# Mutating a minibinder against a PilZ domain-containing protein

The target was a PilZ domain-containing protein from Burkholderiales.

Target sequence: MSASEEAERRTAERKGLRTRATLLLGQTQAFEVRTLDLASGGMGIVAQANPRPGTVMVIRFQLPIKPMGYVPIEARARVVHSVYSASEQGFKIGLAFIEIRPDAAAAVLRYVQP

Starting binder: MELKIEEDEEGIRLSFVKGGKVLVSLLLEEAPKNLEDNEEAWKALIADARYDLKDTEEGREAIEVIERAYEEWKRRRQ

Backbone model:
Amino acid sequence: MSASEEAERRTAERKGLRTRATLLLGQTQAFEVRTLDLASGGMGIVAQANPRPGTVMVIRFQLPIKPMGYVPIEARARVVHSVYSASEQGFKIGLAFIEIRPDAAAAVLRYVQP
Amino acid sequence: MELKIEEDEEGIRLSFVKGGKVLVSLLLEEAPKNLEDNEEAWKALIADARYDLKDTEEGREAIEVIERAYEEWKRRRQ
Repeated sequence: MSASEEAERRTAERKGLRTRATLLLGQTQAFEVRTLDLASGGMGIVAQANPRPGTVMVIRFQLPIKPMGYVPIEARARVVHSVYSASEQGFKIGLAFIEIRPDAAAAVLRYVQP
Repeated sequence: MELKIEEDEEGIRLSFVKGGKVLVSLLLEEAPKNLEDNEEAWKALIADARYDLKDTEEGREAIEVIERAYEEWKRRRQ
């Protein structure tokens, strides 16, 4: 992915999503975090850890659907940025999806559409 | 705030250190290699930083640091 393509991906439409999520690192570590927003190619979260950019993990969360209910989403993601936020009392972390099932990707797209 | 830059197979990685702690970090994946020779890679890093980091005080400080580094790089390259 070129630098131009990365910048365009970061300007893609993002929609607020504030829910609980689970980060899985390897097969033995799980962390509960909070989400901030969601886009077709990634999401923002808040965590107490400050992972090194490039770290790959799996994120699991329940995506709300209309008129009611949730769709479970699981995606492999890479940390692309991290910044301390006093207002969130933690690190705001940007995740880029690197592997996501087509049905989950479609659900994400439906959520972020206007 | 001090900027550290690393390049490897995953891309260009920035770390902004203050008081011995990394408070801001950023990865530009699949960037053109060799930031020292590639102005477009600098511009992409700054664009990413402005978009991703603007909403916090530590993030805004990091943006200023990378912008100064870019101007210094341009001055050296003429």

All structures and outcomes here are computed predictions, and none has been checked by experiment.

## L23->H, V24->I, L27->I and E30->M

Together, L23->H, V24->I, L27->I and E30->M were predicted to destabilize binding severely relative to the starting design. The binder's third strand had paired with a target strand, L23 making a backbone hydrogen bond to target Y84 and L27 to target V80. Binder V24 had rested on target V83, L27 on target P53 and V80, and loop residue E30 on target M1. The mutant could not be placed reliably on the target, and no single mutation could be blamed.

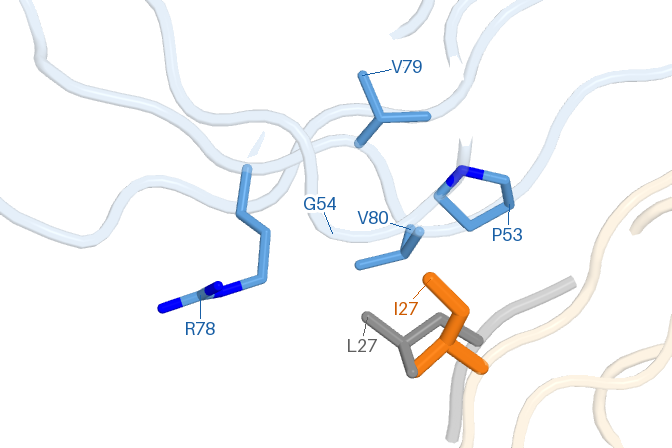
L27->I overlaid on the earlier pose near target P53 and V80, with the old side chain gray, the new one orange and target residues blue. In every panel, a dashed line is a polar contact in that particular model; only those that persist from model to model count as bonds in the text.

## L26->F, E29->V, A44->D and D52->E

L26->F, E29->V, A44->D and D52->E rendered the modelled binder less sticky and left its position uncertain. Binder L26 and D52 had lain against target H81, while E29 and D52 formed salt bridges with target R78 and R10, respectively. Binder A44 had no consistent contact. Valine cannot keep a salt bridge, but crowding around H81 was also a plausible cause.

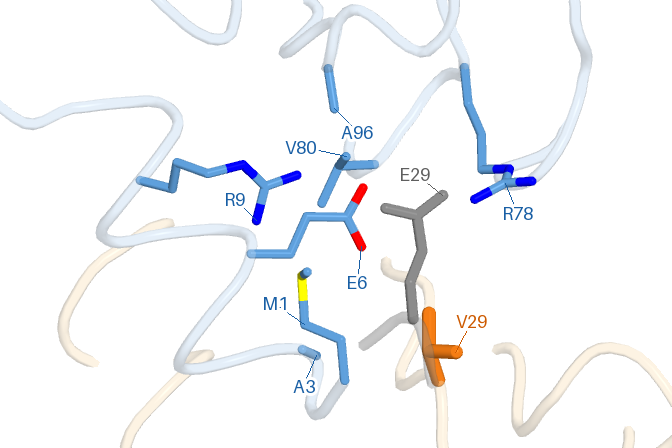
E29->V near target E6, R9 and R78.

## L23->W

With L23->W, the design was expected to bind about as before. This strand position kept its backbone hydrogen bond to target Y84, and the indole ring added packing against that tyrosine. Elsewhere, binder S25 gained a hydrogen bond to target S82, while binder D8 lost its salt bridge to target R52. These changes may have offset one another, and the mutation was not kept.

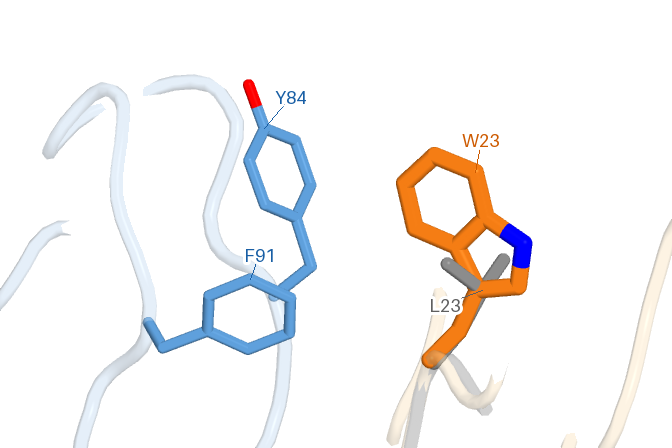
L23->W beside target Y84 and F91.

## R13->V

The computed verdict on R13->V was neutral for binding. On the binder's second strand, R13 had leaned on target R52, despite their shared positive charge, and hydrogen-bonded to the backbone of target P53. Valine simply packed against P53, while binder L27 lost its packing there. Relief from repulsion perhaps balanced the lost contacts. The starting design remained the best design so far.

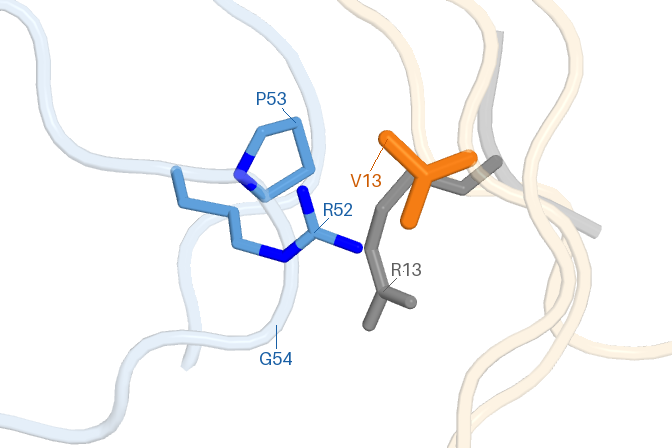
R13->V beside target R52, P53 and G54.

## R13->W, L26->N, L28->F and E30->G

R13->W, L26->N, L28->F and E30->G left the binder far less sticky in the prediction. They put a bulky ring at the position facing target R52 and P53, and a polar amide at the one facing H81. They also enlarged binder L28, which had only grazed target E6, and removed the side chain beside target M1. No dependable complex emerged to show which mattered.

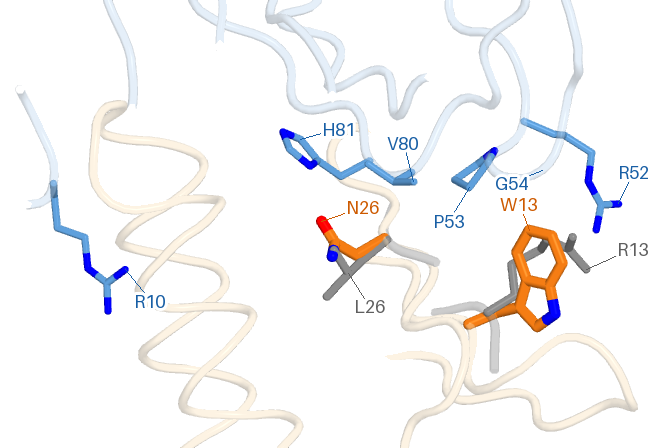
R13->W and L26->N near target R52, P53 and H81.

## L26->Y

L26->Y alone was predicted to make the design bind worse. Leucine on the binder's third strand had packed against target H81. Tyrosine is larger, more rigid and tipped with a hydroxyl, so it may have fitted poorly, though the mutant's placement was too uncertain to confirm this.

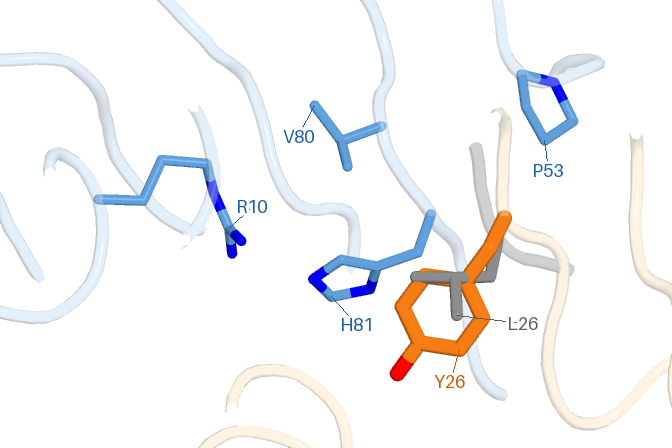
L26->Y near target R10, V80 and H81.

## L53->F

L53->F was predicted to stabilize binding and became the best design so far. From the binder's second helix, leucine had reached target V83, whereas phenylalanine covered both V83 and H81. Binder S25 also gained a hydrogen bond to target S82, and binder E30 lost one to the backbone of target M1. The broad, nonpolar ring probably filled the space over the target strand more completely. Later mutants were built on this design.

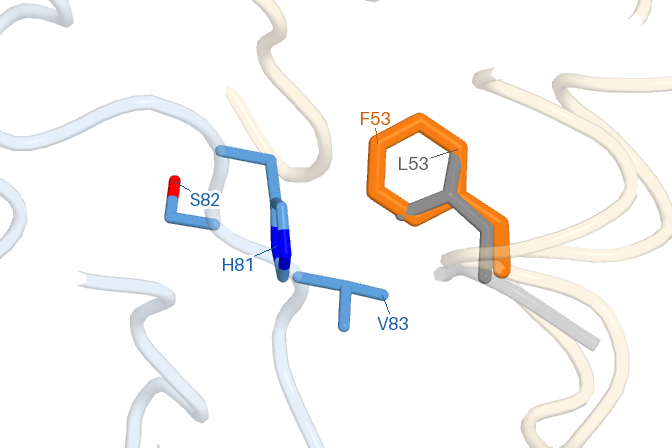
L53->F beside target H81, S82 and V83.

## E6->A

In the model, E6->A rendered the binder less sticky than the best design so far. Binder E6, on the first strand, had formed a salt bridge with target R52, while alanine made no lasting contact. The negative charge therefore seemed useful beside this arginine.

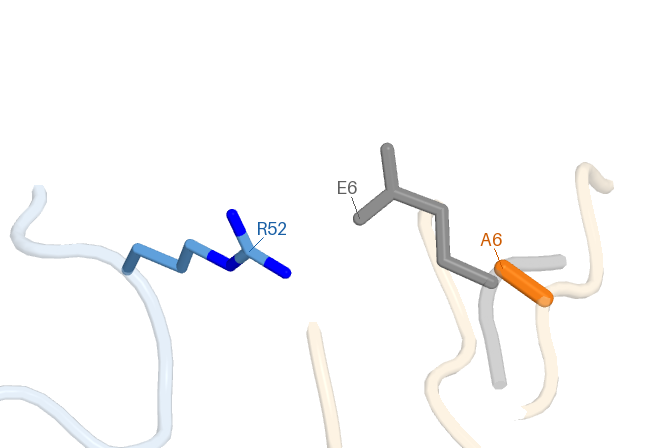
Binder E6->A beside target R52.

## F53->Q

F53->Q was expected to make the design bind much worse, and no clear bound arrangement was found. A flexible, polar amide replaced the ring that had covered target H81 and V83, suggesting that this patch favored a nonpolar partner.

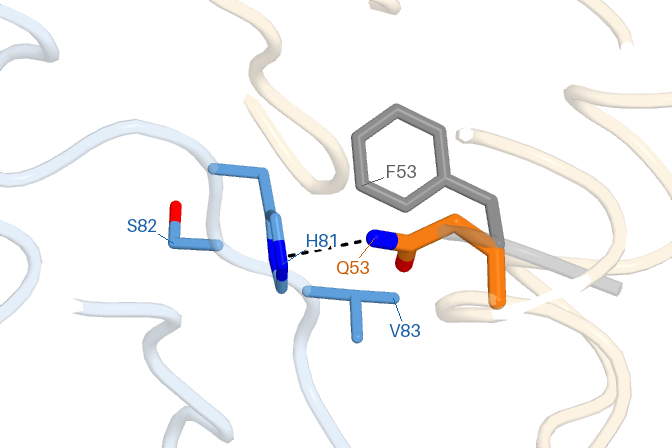
F53->Q beside target H81 and V83.

## E6->Q, E10->K, R13->T and L26->F

The computed verdict on E6->Q, E10->K, R13->T and L26->F was strongly destabilizing for binding. Binder E6 and E10 had formed salt bridges with target R52 and R78, respectively, so neutralizing one and reversing the other plausibly spoiled the charge match. However, the mutant also altered binder R13, beside target P53, and L26, by then only brushing target H81 and its neighbors. Its own contacts could not be established.

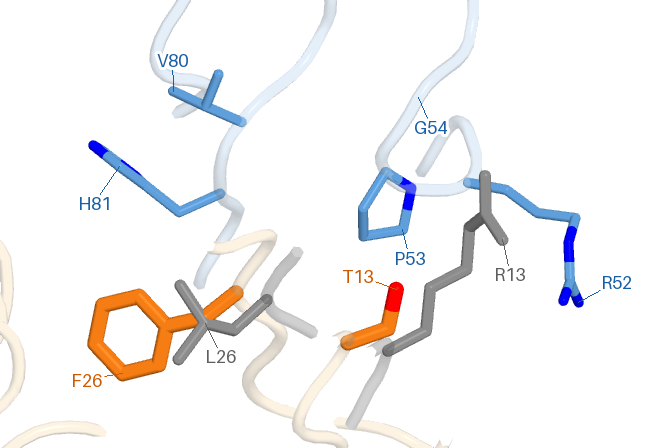
R13->T and L26->F near target R52, P53 and H81.

## E6->R, V22->I, D52->R and E58->T

E6->R, V22->I, D52->R and E58->T rendered the modelled binder much less sticky, with no trustworthy placement. Arginines replaced the acid paired with target R52 and the helix aspartate hydrogen-bonded to target H81. Repulsion from this arginine-rich site was a reasonable suspect. Still, binder V22 had made a backbone hydrogen bond to target N50, and E58 had skimmed target V83 and Y84, so those mutations could have contributed.

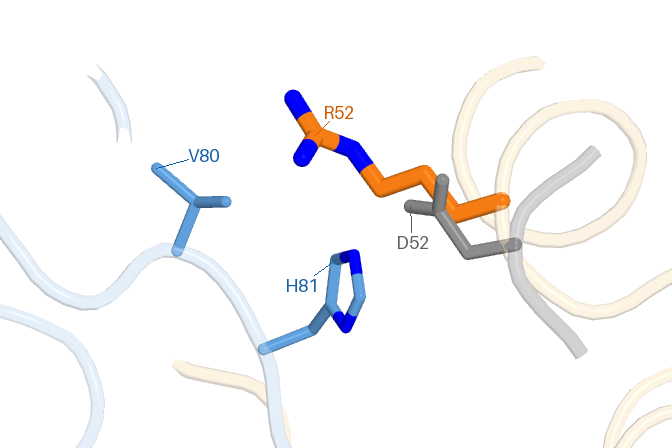
D52->R beside target V80 and H81.

## D8->E, V22->L, S25->H and E29->Q

With D8->E, V22->L, S25->H and E29->Q, the design was predicted to bind far worse. Binder S25 had nestled against target P53 and hydrogen-bonded to target S82, where histidine may have been too large. Binder E29 lost the charge that paired with target R78, while the mutations near target R52 and N50, at D8 and V22, were more conservative. The bound geometry remained unresolved.

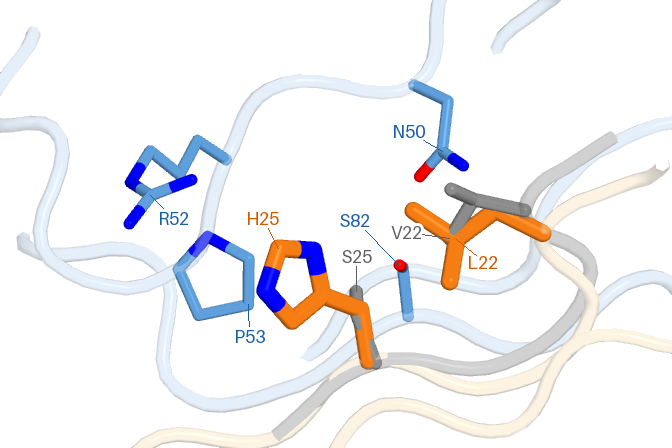
S25->H and V22->L near target N50, P53 and S82.

## R13->E

R13->E was computed to be strongly destabilizing for binding. An acid near target R52 might have looked attractive, yet the mutant had no convincing bound position. Losing arginine's hydrogen bond to target P53 seemed an insufficient reason, since valine had been tolerated in the starting design. Glutamate may instead have concentrated too much negative charge near binder E6 and D8.

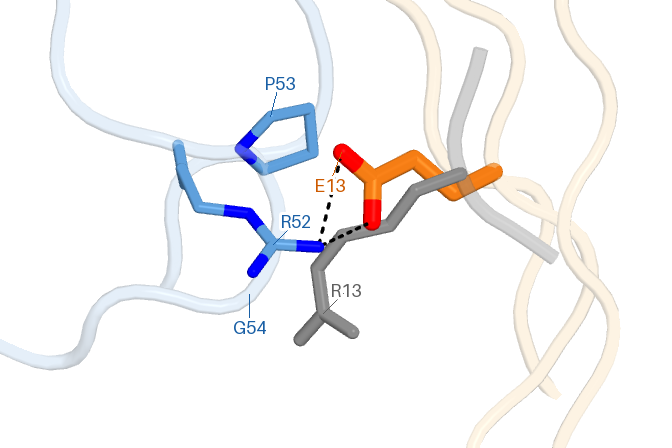
R13->E beside target R52 and P53.

## E10->W

E10->W made the binder far less sticky in the prediction, and its contacts could not be assigned. The loop glutamate had formed a salt bridge with target R78. Tryptophan can stack on arginine, but here it apparently could not replace the acid, whether through lost charge or added bulk.

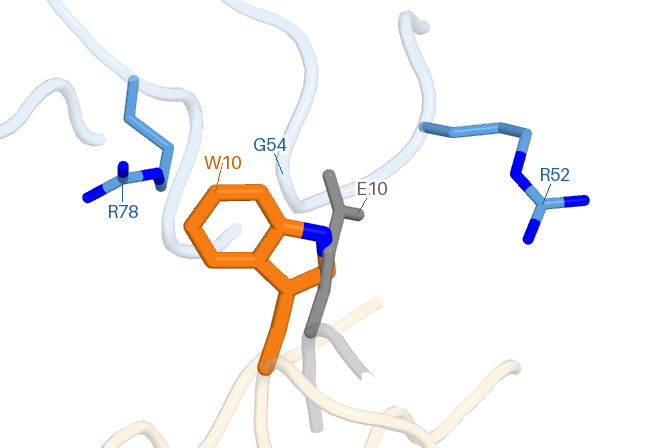
E10->W near target R52, G54 and R78.

## L23->F, V24->I, F53->D and E58->S

L23->F, V24->I, F53->D and E58->S were expected to make the design bind much worse, and gave no reliable complex. All these binder positions had lain along the target strand from H81 to Y84. Putting a charge where F53 had covered target V83 was probably costly, consistent with F53->Q, although its effect was not isolated.

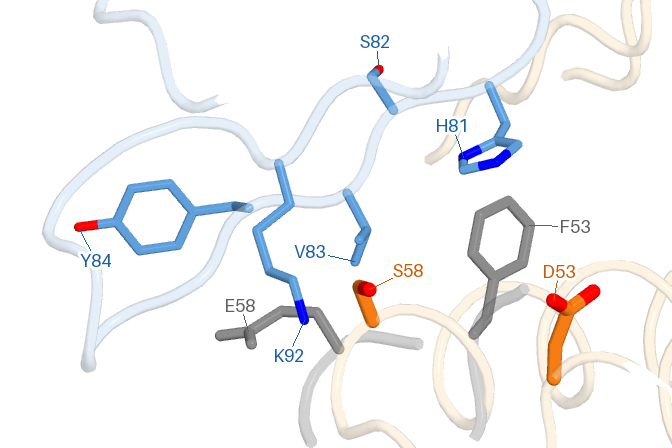
E58->S and F53->D overlaid on the earlier pose near target H81, V83 and Y84.

## R13->V, K21->R, E30->V and N34->D

Together, R13->V, K21->R, E30->V and N34->D were predicted to stabilize binding greatly, and all were carried forward in the best design so far. Binder V13 packed against target R52 and P53 without arginine's like charge. The other mutated positions had no persistent target contact before or after.

Binder E10 gained packing on target R78, as did L26 on target H81. Meanwhile, binder S25 lost a hydrogen bond to target S82, L27 its packing on target P53, and E29 its salt bridge to target R78. Reduced repulsion may have helped, but R13->V alone had been neutral in the starting design. The gain belonged to the combination, and the contacts did not explain its size.

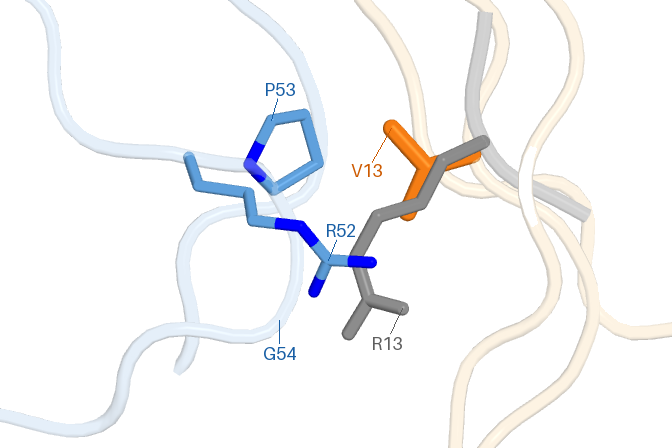
R13->V near target R52, P53 and G54.

## D48->E

D48->E left the modelled binder about as sticky as the best design so far and was not kept. Aspartate on the binder's second helix had formed a salt bridge with target R10, whereas the longer glutamate held no regular contact. That bridge apparently contributed little.

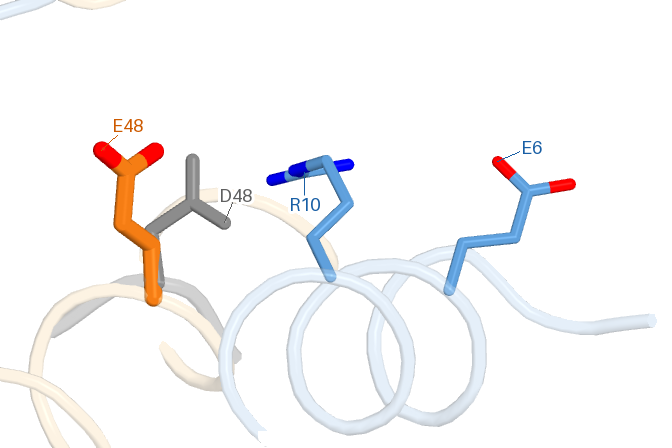
D48->E near target E6 and R10.

## V24->T

V24->T was predicted to make the design bind far worse. Both residues packed against target V83 from the binder's third strand, so the contacts alone did not explain the loss. Threonine resembles valine in shape but exchanges a methyl for a hydroxyl, and burying that polar group may have been costly.

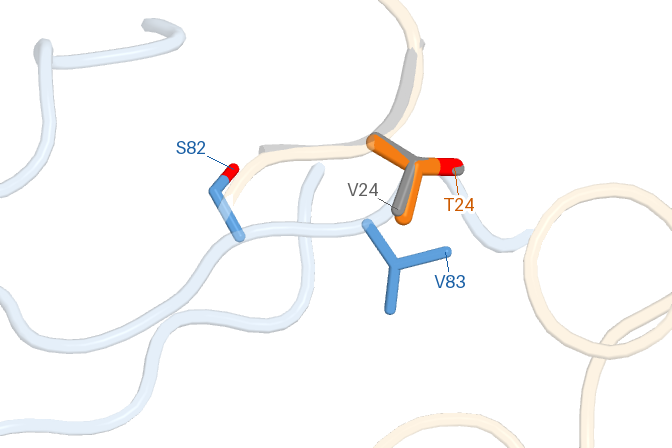
V24->T beside target S82 and V83.

## The final design

The best design overall carried R13->V, K21->R, E30->V, N34->D and L53->F. It was predicted to bind far better than the start, with a confidently modelled interface.

Final sequence: MELKIEEDEEGIVLSFVKGGRVLVSLLLEVAPKDLEDNEEAWKALIADARYDFKDTEEGREAIEVIERAYEEWKRRRQ

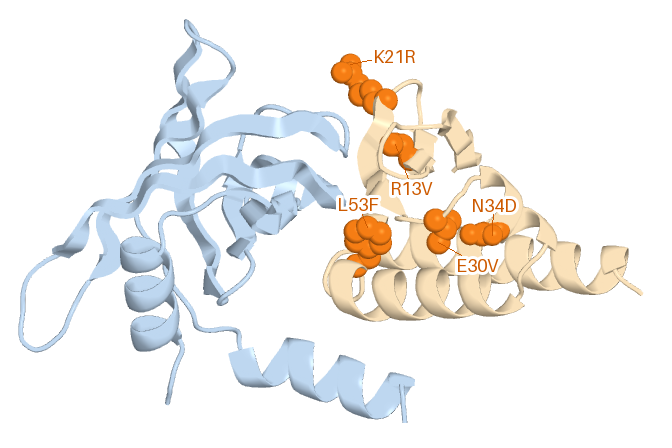
The final complex, with the target pale blue, the binder pale orange and side chains that differ from the start as orange spheres.

## What this target wants from a binder

The predictions favored a binder strand whose L23, S25 and L27 paired through the backbone with target Y84, S82 and V80. Around target H81 and V83 they favored nonpolar side chains: valine at binder position 24, leucine over tyrosine at 26, and phenylalanine over leucine at 53. Polar replacements at 24 or 53 carried large predicted penalties.

The target's R52 and R78 were best served by acids at binder positions 6 and 10, whereas the salt bridge from binder D48 to target R10 seemed dispensable. At binder position 13, against target R52 and P53, the favored combination had a small nonpolar valine, and glutamate was a residue to avoid despite the nearby positive charge.